The starting design was a 63-residue minibinder aimed at a putative leucine-rich repeat receptor-like protein kinase from rosids, or possibly a single domain of that protein. All structures and changes in binding described here came from computation, not from experiment.

Target sequence: MLTGPIPAGISRLKNLSLLSVDRNQLSAGIPDFFSSFTDLRVLRLSHNKFFGKIPKSISSLAPNLAYLELGHNSLAGQVPDFLGNFTALDTLDLSWNQFSGIVPKTFAKLTKIFNLDLSHNSLVDPFPEMFVKGIDSLDL

Starting design: MRDYFLVDEDNELVPITEAEAFAIADSLPDDFPRLVVVYDRDADGNVVEVNFYLAKDLRRLRR

The two are predicted to dock like this:
Amino acid sequence: MLTGPIPAGISRLKNLSLLSVDRNQLSAGIPDFFSSFTDLRVLRLSHNKFFGKIPKSISSLAPNLAYLELGHNSLAGQVPDFLGNFTALDTLDLSWNQFSGIVPKTFAKLTKIFNLDLSHNSLVDPFPEMFVKGIDSLDL
Amino acid sequence: MRDYFLVDEDNELVPITEAEAFAIADSLPDDFPRLVVVYDRDADGNVVEVNFYLAKDLRRLRR
């Protein structure tokens, strides 16, 4: 029974708009193969056993990604500053992981964010009050 | 149009038919972790959505 990484063959699907593997038993690190998914709007990896850091290739999704759901995994390291460039984001869920450090100040650029959940991590700084305007659901 | 796959022991996608996918889903307990990968294509034949389903969730796609 397979609980390993996301199959590498998926990296060849250049026209992908949605990838959902949420609520599965997948493990390993999140693969660093997202640079080819220039049209991706939805990435759901929540409720798995992924560990390690958010890979740098995720930054390539910034132009179009509307939903980034990574909650309920074992992800670690600092929340990347590049997530502030995801100005199309409606939903960012990093809850229930092992992220540490501060909420990046670049998150002030997330002007379309509607749902932001950073709860149940090891973050140390309070979230700026000015950033929360327009957010329907905010969990720290 | 949907294409269905199992993930094999080498973590490779192995094509199966729709009938095989649902037969597998029907044969498994709800809590048994087995993945069926489903590709959805647009009118031009490009894969635009990929979903990973446990057997119980795949059963919900069948009407």
């Amino acid at each position: 029974m397979l609980t390993g990484p996301i199959p590498a063959g998926i990296s060849r699907l250049k026209n992908l708009s949605l990838l959902s593997v949420d609520r599965n038993q997948l493990s390993a690190g999140i693969p660093d193969f997202f640079s080819s998914f220039t049209d991706l709007r939805v990435l759901r990896l929540s409720h798995n056993k992924f560990f390690g850091k958010i890979p740098k290739s995720i930054s390539s999704l910034a132009p179009n990604l509307a939903y980034l759901e990574l909650g309920h995994n074992s992800l670690a390291g600092q929340v990347p500053d590049f997530l502030g460039n995801f100005t199309a984001l409606d939903t960012l869920d990093l809850s229930w992981n092992q992220f540490s450090g501060i909420v990046p100040k670049t998150f002030a650029k997330l002007t379309k964010i509607f749902n932001l959940d950073l709860s149940h991590n090891s973050l140390v700084d309070p979230f700026p009050e000015m950033f929360v305007k327009g957010i329907d659901s905010l969990d720290l | 149009m949907r294409d269905y796959f199992l993930v094999d022991e080498d973590n490779e996608l192995v094509p199966i038919t729709e009938a095989e996918a649902f037969a597998i889903a029907d044969s498994l307990p709800d809590d048994f972790p087995r993945l069926v990968v489903v590709y959805d294509r647009d009118a031009d034949g490009n894969v635009v959505e990929v979903n990973f389903y446990l057997a119980k969730d795949l059963r919900r796609l069948r009407r």

The binder laid its fourth strand alongside a short target strand, with binder Val48, Val50 and Phe52 making backbone hydrogen bonds to target Ser17, Leu18, Ser20 and Asn24. Val50 also rested against target Leu16 and Leu19, and the Phe52 ring sat among target Pro7, Ile10, Val21 and Leu26. Nearby, binder Val7, Asn11 and Leu13 gathered around target Pro7, while binder Tyr39 and Val47 met the target's own Leu13. This design was the first template, meaning the best design so far and the one from which each variant was made.

The first variant combined Tyr39Phe, Val47Phe and Val48Tyr, and its predicted affinity decreased sharply. Tyr39, on the binder's third strand, and Val47, in the following loop, had both touched target Leu13, while Val48 had paired with target Ser17 and Leu18. The variant could not be placed reliably on the target. Two new aromatic rings may have crowded this end of the interface, though the lost hydroxyl could also have mattered.

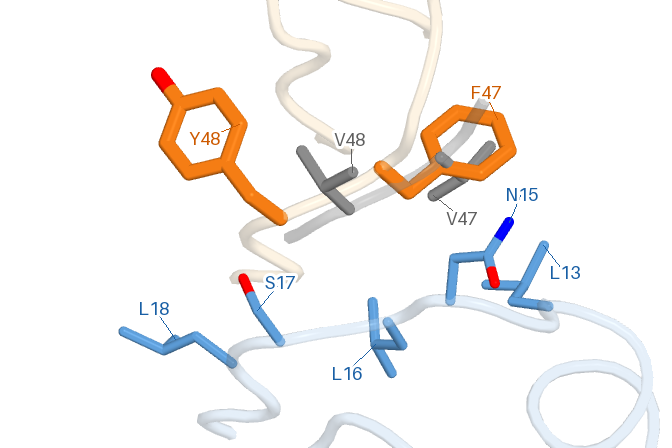
Val48Tyr and Val47Phe beside target Leu13 and Asn15 to Leu18, with old side chains in gray, new ones in orange and target residues in blue. In every panel, a dashed line is a polar contact in that particular model; some don't hold up in repeat predictions, and the text doesn't count them.

Leu13Lys, on the binder's second strand, came out far behind in the prediction. The leucine had leaned against target Pro7, and with lysine no dependable binding arrangement emerged. A proline ring offers a nonpolar surface and nothing to balance a charge, so this position probably needed a hydrophobic side chain.

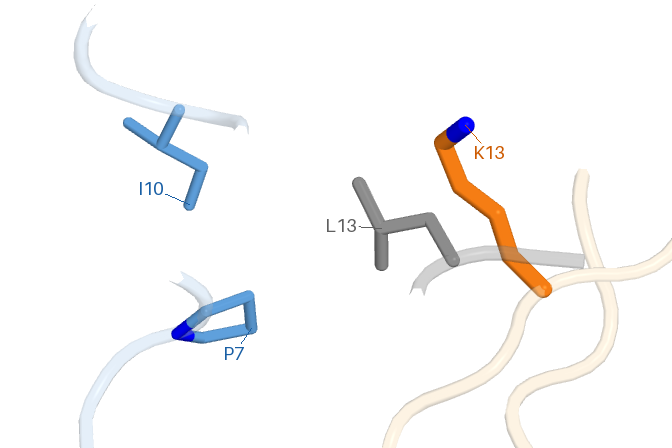
Binder Leu13Lys near target Pro7 and Ile10.

Glu49Gln and Leu54Phe, both on the fourth strand, were together predicted to diminish binding greatly. Binder Glu49 had lain against target Leu18, and Leu54 had only grazed target Arg23 and Asn24. The new complex was too uncertain to show whether the lost charge or the added ring was responsible.

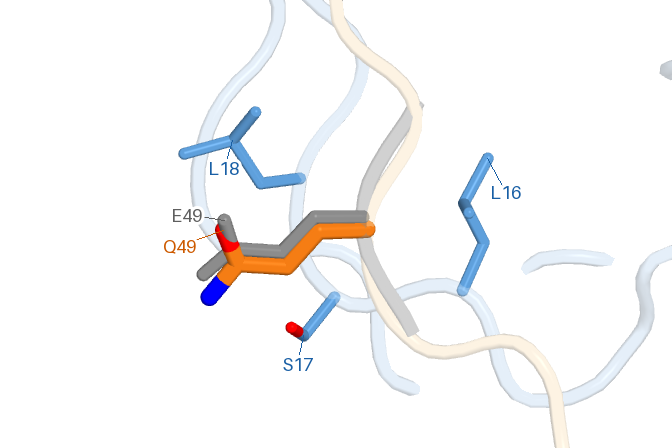
Glu49Gln alongside target Leu16, Ser17 and Leu18.

With Leu28Asp, predicted binding was improved. This binder loop position had no lasting contact with the target as either leucine or aspartate. Elsewhere, the backbone of binder Leu54 gained a hydrogen bond to target Asn24, and binder Pro33 lost its contact with target Met1. The loop may have settled differently, but the contacts gave no direct explanation. This variant became the template.

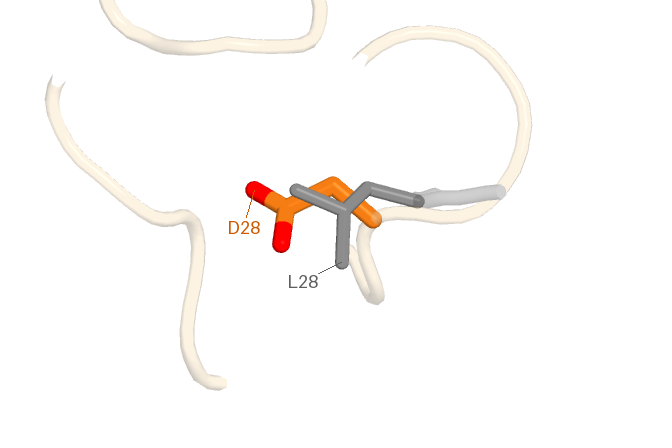
Leu28Asp, with no target residue close enough to be drawn.

The modelled interaction got much weaker when Asn11Asp, Pro33Ala and Phe52His were introduced together. Binder Asn11 had hydrogen-bonded to the backbone of target Pro5, Pro33 had touched target Leu2, and Phe52 had occupied the hydrophobic patch around target Ile10 and Val21. No trustworthy pose remained. Aspartate lacks the hydrogen-bond donor of asparagine's side chain, and histidine is smaller and more polar than phenylalanine, so both were plausible causes, though neither was isolated.

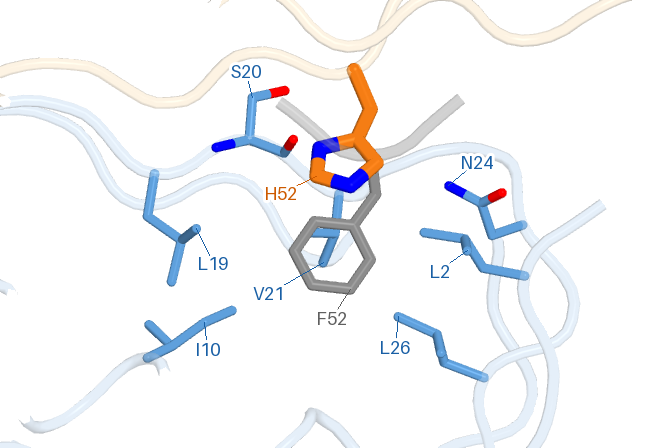
Phe52His among target residues including Ile10, Val21, Asn24 and Leu26.

A variant with Tyr39Trp and Val47Met also came out far behind in the prediction. In the template, binder Tyr39 had contacted target Ile10 and Leu13, and Val47 had shared that leucine. The variant's position on the target was unresolved. Both replacements were hydrophobic but larger, suggesting that space around target Leu13 was limited.

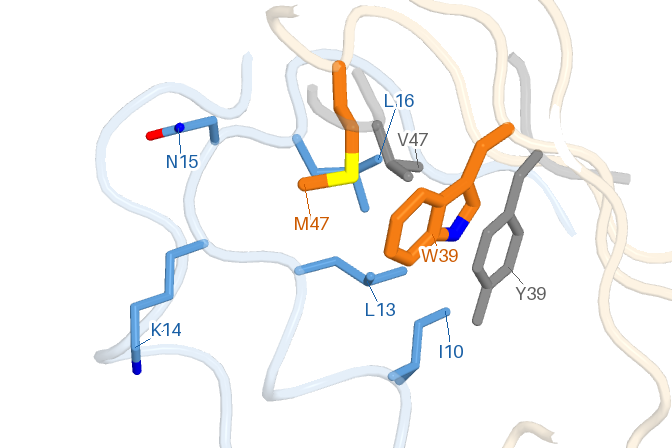
Val47Met and Tyr39Trp near target Ile10 and Leu13 to Leu16.

Pro33Val left predicted binding essentially unchanged. Valine met target Leu2 from this binder loop just as proline had, so one small nonpolar side chain apparently stood in for the other. The template kept its proline.

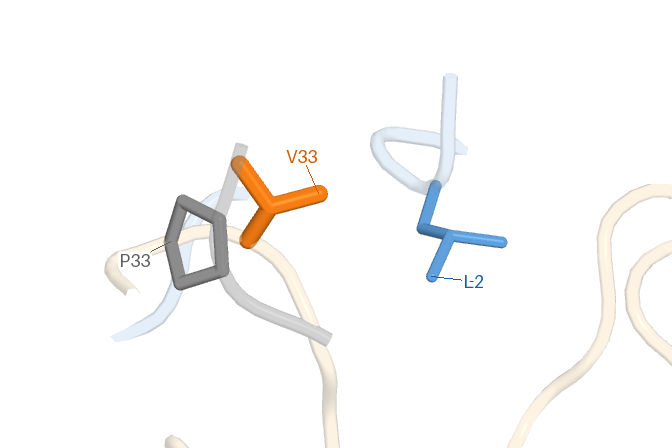
Pro33Val next to target Leu2.

Predicted affinity decreased steeply with Pro33Trp, Leu35Gln and Val47Met. The original binder residues had touched target Leu2, Asn24 and Leu13, respectively, and the variant had no well-defined fit. Val47Met had now appeared in two heavy losses, which cast suspicion on it, but the bulky tryptophan or the polar glutamine could equally have explained this one.

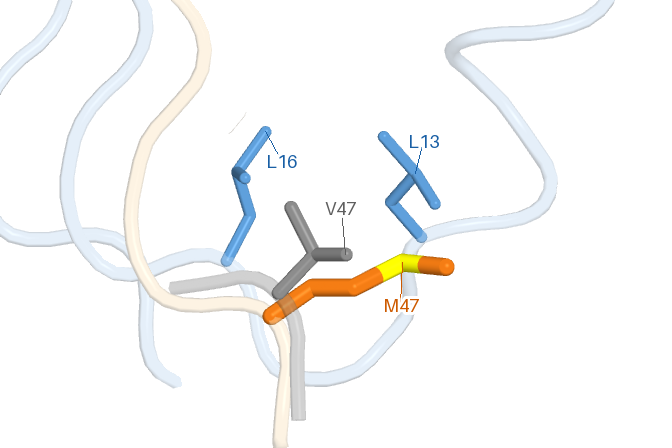
Val47Met near target Leu13 and Leu16, with the variant laid onto the earlier design's pose.

Leu54Phe was next tried alone, and predicted binding was reduced. The backbone of binder Leu54 had hydrogen-bonded to target Asn24, whereas phenylalanine rested against target Asn24 and Gln25 without that bond. A large ring seemed a poor match for this polar stretch, even though it reached another residue.

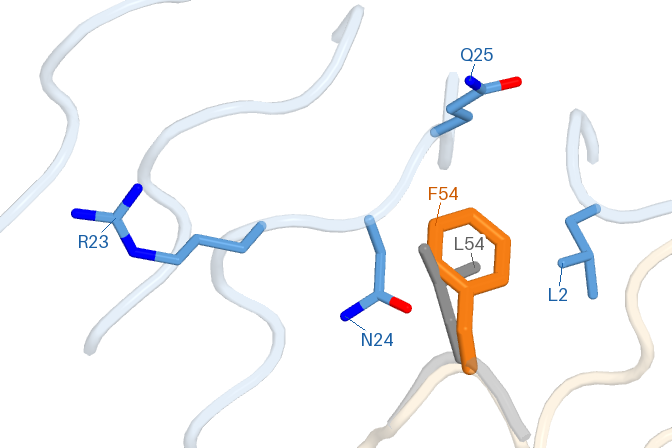
Leu54Phe with target Leu2, Arg23, Asn24 and Gln25.

Phe32Asn with Leu35Met came out ahead in the prediction. Binder position 32, in a loop, had no consistent target contact in either the template or the variant. On the third strand, Leu35 had reached only target Asn24, while methionine also reached target Leu2 and Leu26. Its longer, flexible side chain probably found nonpolar surface that branched leucine could not cover, although this pairing did not separate the two mutations. Both were carried forward, joining Asp28 in the template.

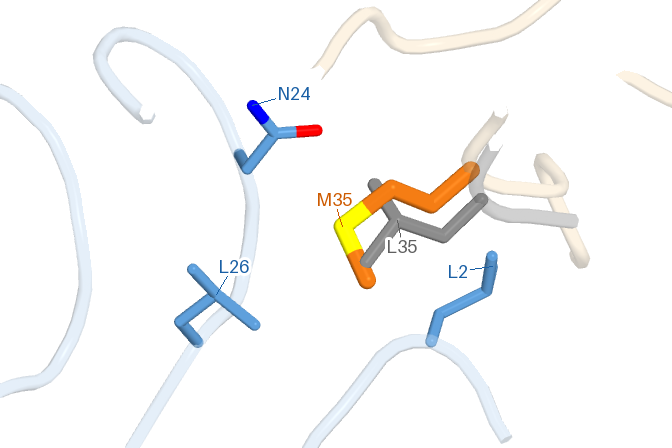
Leu35Met with target Leu2, Asn24 and Leu26.

Glu49Asp with Val50Ile made the modelled interaction far weaker. Binder Glu49 had touched target Leu18, and Val50 had sat against target Leu16 and Leu19 in the middle of the strand pairing. The variant yielded no credible complex. Each mutation changed a side chain by just one carbon, but extra bulk at position 50 may have pushed the strands apart, and aspartate is generally a poor strand former.

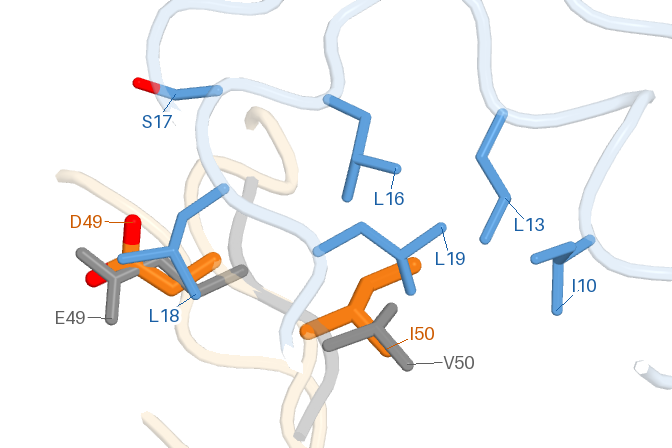
Val50Ile and Glu49Asp beside target Ile10, Leu13 and Leu16 to Leu19.

Tyr39Leu, Val48Thr and Leu54Thr together were predicted to diminish binding severely. Binder Leu39 no longer held the tyrosine's contacts with target Ile10 and Leu13. Thr48 preserved the backbone hydrogen bonds, while Thr54 only skimmed target Arg23 and Asn24. Binder Asn11 also lost its packing against target Pro5, and Phe52 its contact with target Leu26. Thinner packing was the likely cause, and keeping the backbone bonds at position 48 did not make up for it.

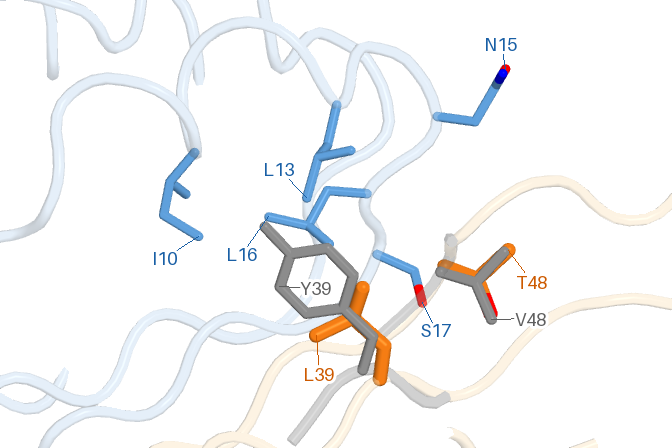
Val48Thr and Tyr39Leu near target Ile10, Leu13 and Asn15 to Ser17.

For Glu49Ala with Tyr53Phe, predicted affinity decreased. Alanine still touched target Leu18, but binder position 53 lost its faint contact with target Asn24. Either the shorter side chain at 49 or the missing hydroxyl at 53 might have mattered, and these small contact changes did not settle which.

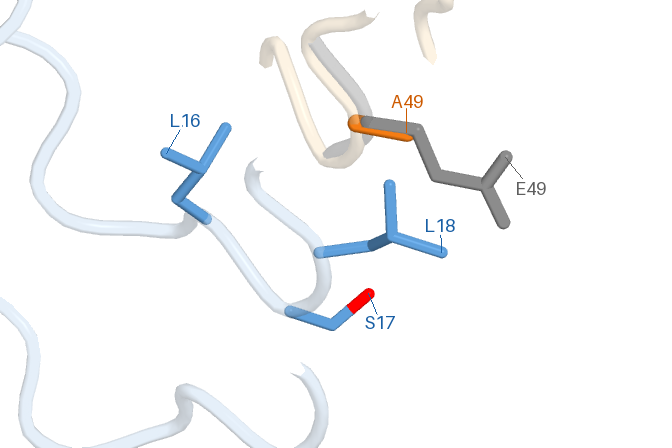
Glu49Ala alongside target Leu16, Ser17 and Leu18.

Asn51His came out about level in the prediction. On the binder's fourth strand, asparagine had brushed target Leu18 and Ser20, and the histidine ring lay more fully against Leu18. The closer contact brought no evident benefit, and the template stayed as it was.

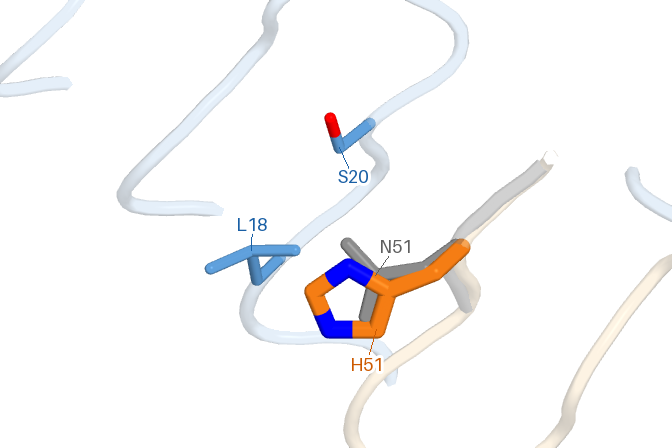
Asn51His next to target Leu18 and Ser20.

With Glu49Arg, predicted binding was likewise unchanged, and the mutation was not kept. Both side chains lay against target Leu18. Since reversing the charge made little difference, the nonpolar stem shared by glutamate and arginine probably mattered more than the tip. Glutamine has such a stem too, but had been tried only alongside the unfavorable Leu54Phe.

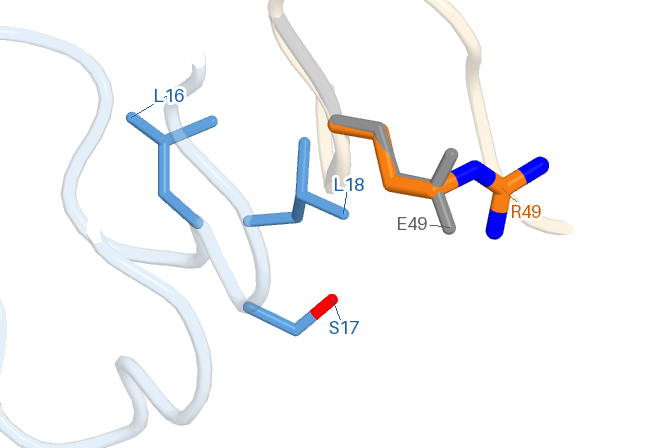
Glu49Arg alongside target Leu16, Ser17 and Leu18.

The combination of Val48Trp, Asn51His and Leu54Pro was predicted to boost binding. Binder Trp48 kept the backbone pairing with target Ser17 and Leu18, though it lost an additional hydrogen bond to Ser17. His51 settled against target Leu18, and Pro54 touched target Asn24 as leucine had. These contacts did not readily explain the gain. Because Asn51His alone had been neutral, the benefit presumably involved at least one of the other mutations. All three entered the template.

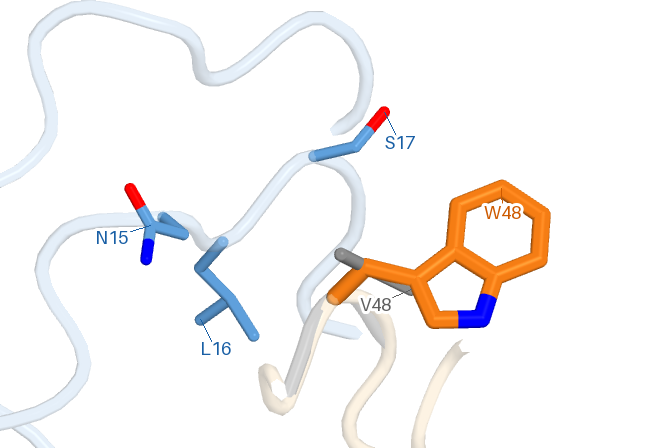
Val48Trp beside target Asn15, Leu16 and Ser17.

After Met35Asn, predicted binding was greatly reduced. Methionine had rested on target Asn24 and Leu26. Asparagine instead hydrogen-bonded to target Asn24 and the backbone of Met1, and touched Met1 and Leu2. Binder Val7, Pro33 and Phe52 also gained contacts with those first two target residues, while Pro54 parted from target Asn24. The new interactions apparently could not replace the hydrophobic contact with target Leu26, perhaps because polar groups must give up bonds to water before bonding to each other.

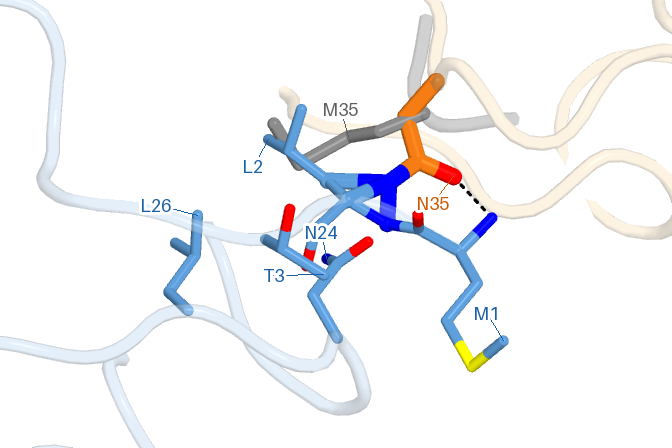
Met35Asn with target Met1, Leu2, Thr3, Asn24 and Leu26.

Met35Leu restored the original residue, and the modelled interaction got weaker. Leucine made only glancing contact with target Leu2, Asn24 and Leu26, and a new contact between binder Asn32 and target Met1 did not compensate. With Asn32 still present, this variant isolated position 35 and supported the idea that methionine's reach had contributed to the earlier gain. The template kept Met35.

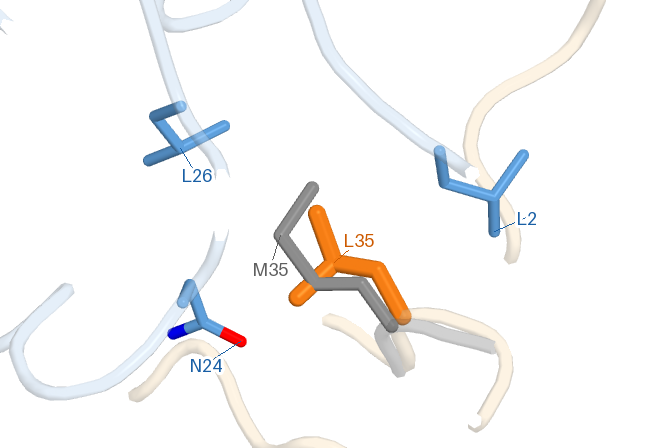
Met35Leu with target Leu2, Asn24 and Leu26.

The best design overall carried Leu28Asp, Phe32Asn, Leu35Met, Val48Trp, Asn51His and Leu54Pro. It came out far ahead of the starting design in the prediction, with a confidently modelled interface.

Final design: MRDYFLVDEDNELVPITEAEAFAIADSDPDDNPRMVVVYDRDADGNVWEVHFYPAKDLRRLRR

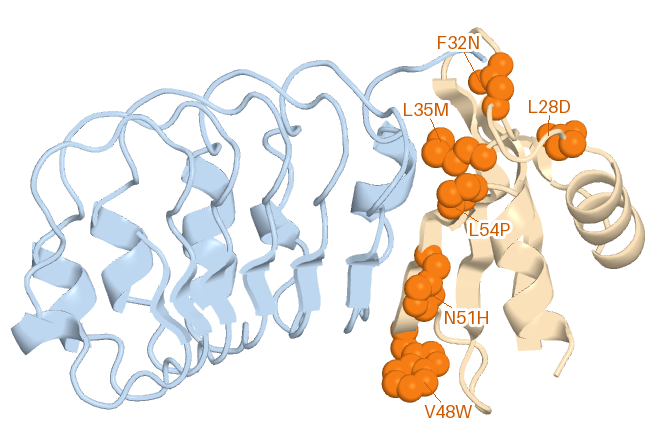
The whole final complex, with the target in pale blue, the binder in pale orange and the side chains that differ from the start as orange spheres.

Taken together, the predictions favored a binder that paired its backbone at positions 48, 50 and 52 with target Ser17 to Ser20 and surrounded that pairing with closely fitted nonpolar side chains. Binder Val50 and Phe52 covered the central hydrophobic surface, Tyr39 and Val47 met target Leu13, and binder Val7, Asn11 and Leu13 enclosed target Pro7. At binder position 35, methionine's long, flexible reach toward target Leu26 was preferred over leucine and, by a wide margin, over asparagine. There was more freedom elsewhere on the binder, where position 33 accepted valine, 48 tryptophan, 49 a long side chain of either charge, 51 histidine and 54 proline.

The predictions argued against lysine facing target Pro7, a short polar residue at binder position 35 and phenylalanine at 54. Less certainly, because the mutations came in groups, they also disfavored enlarging binder Val47 or Val50, shortening Glu49, and replacing Asn11, Tyr39 or Phe52.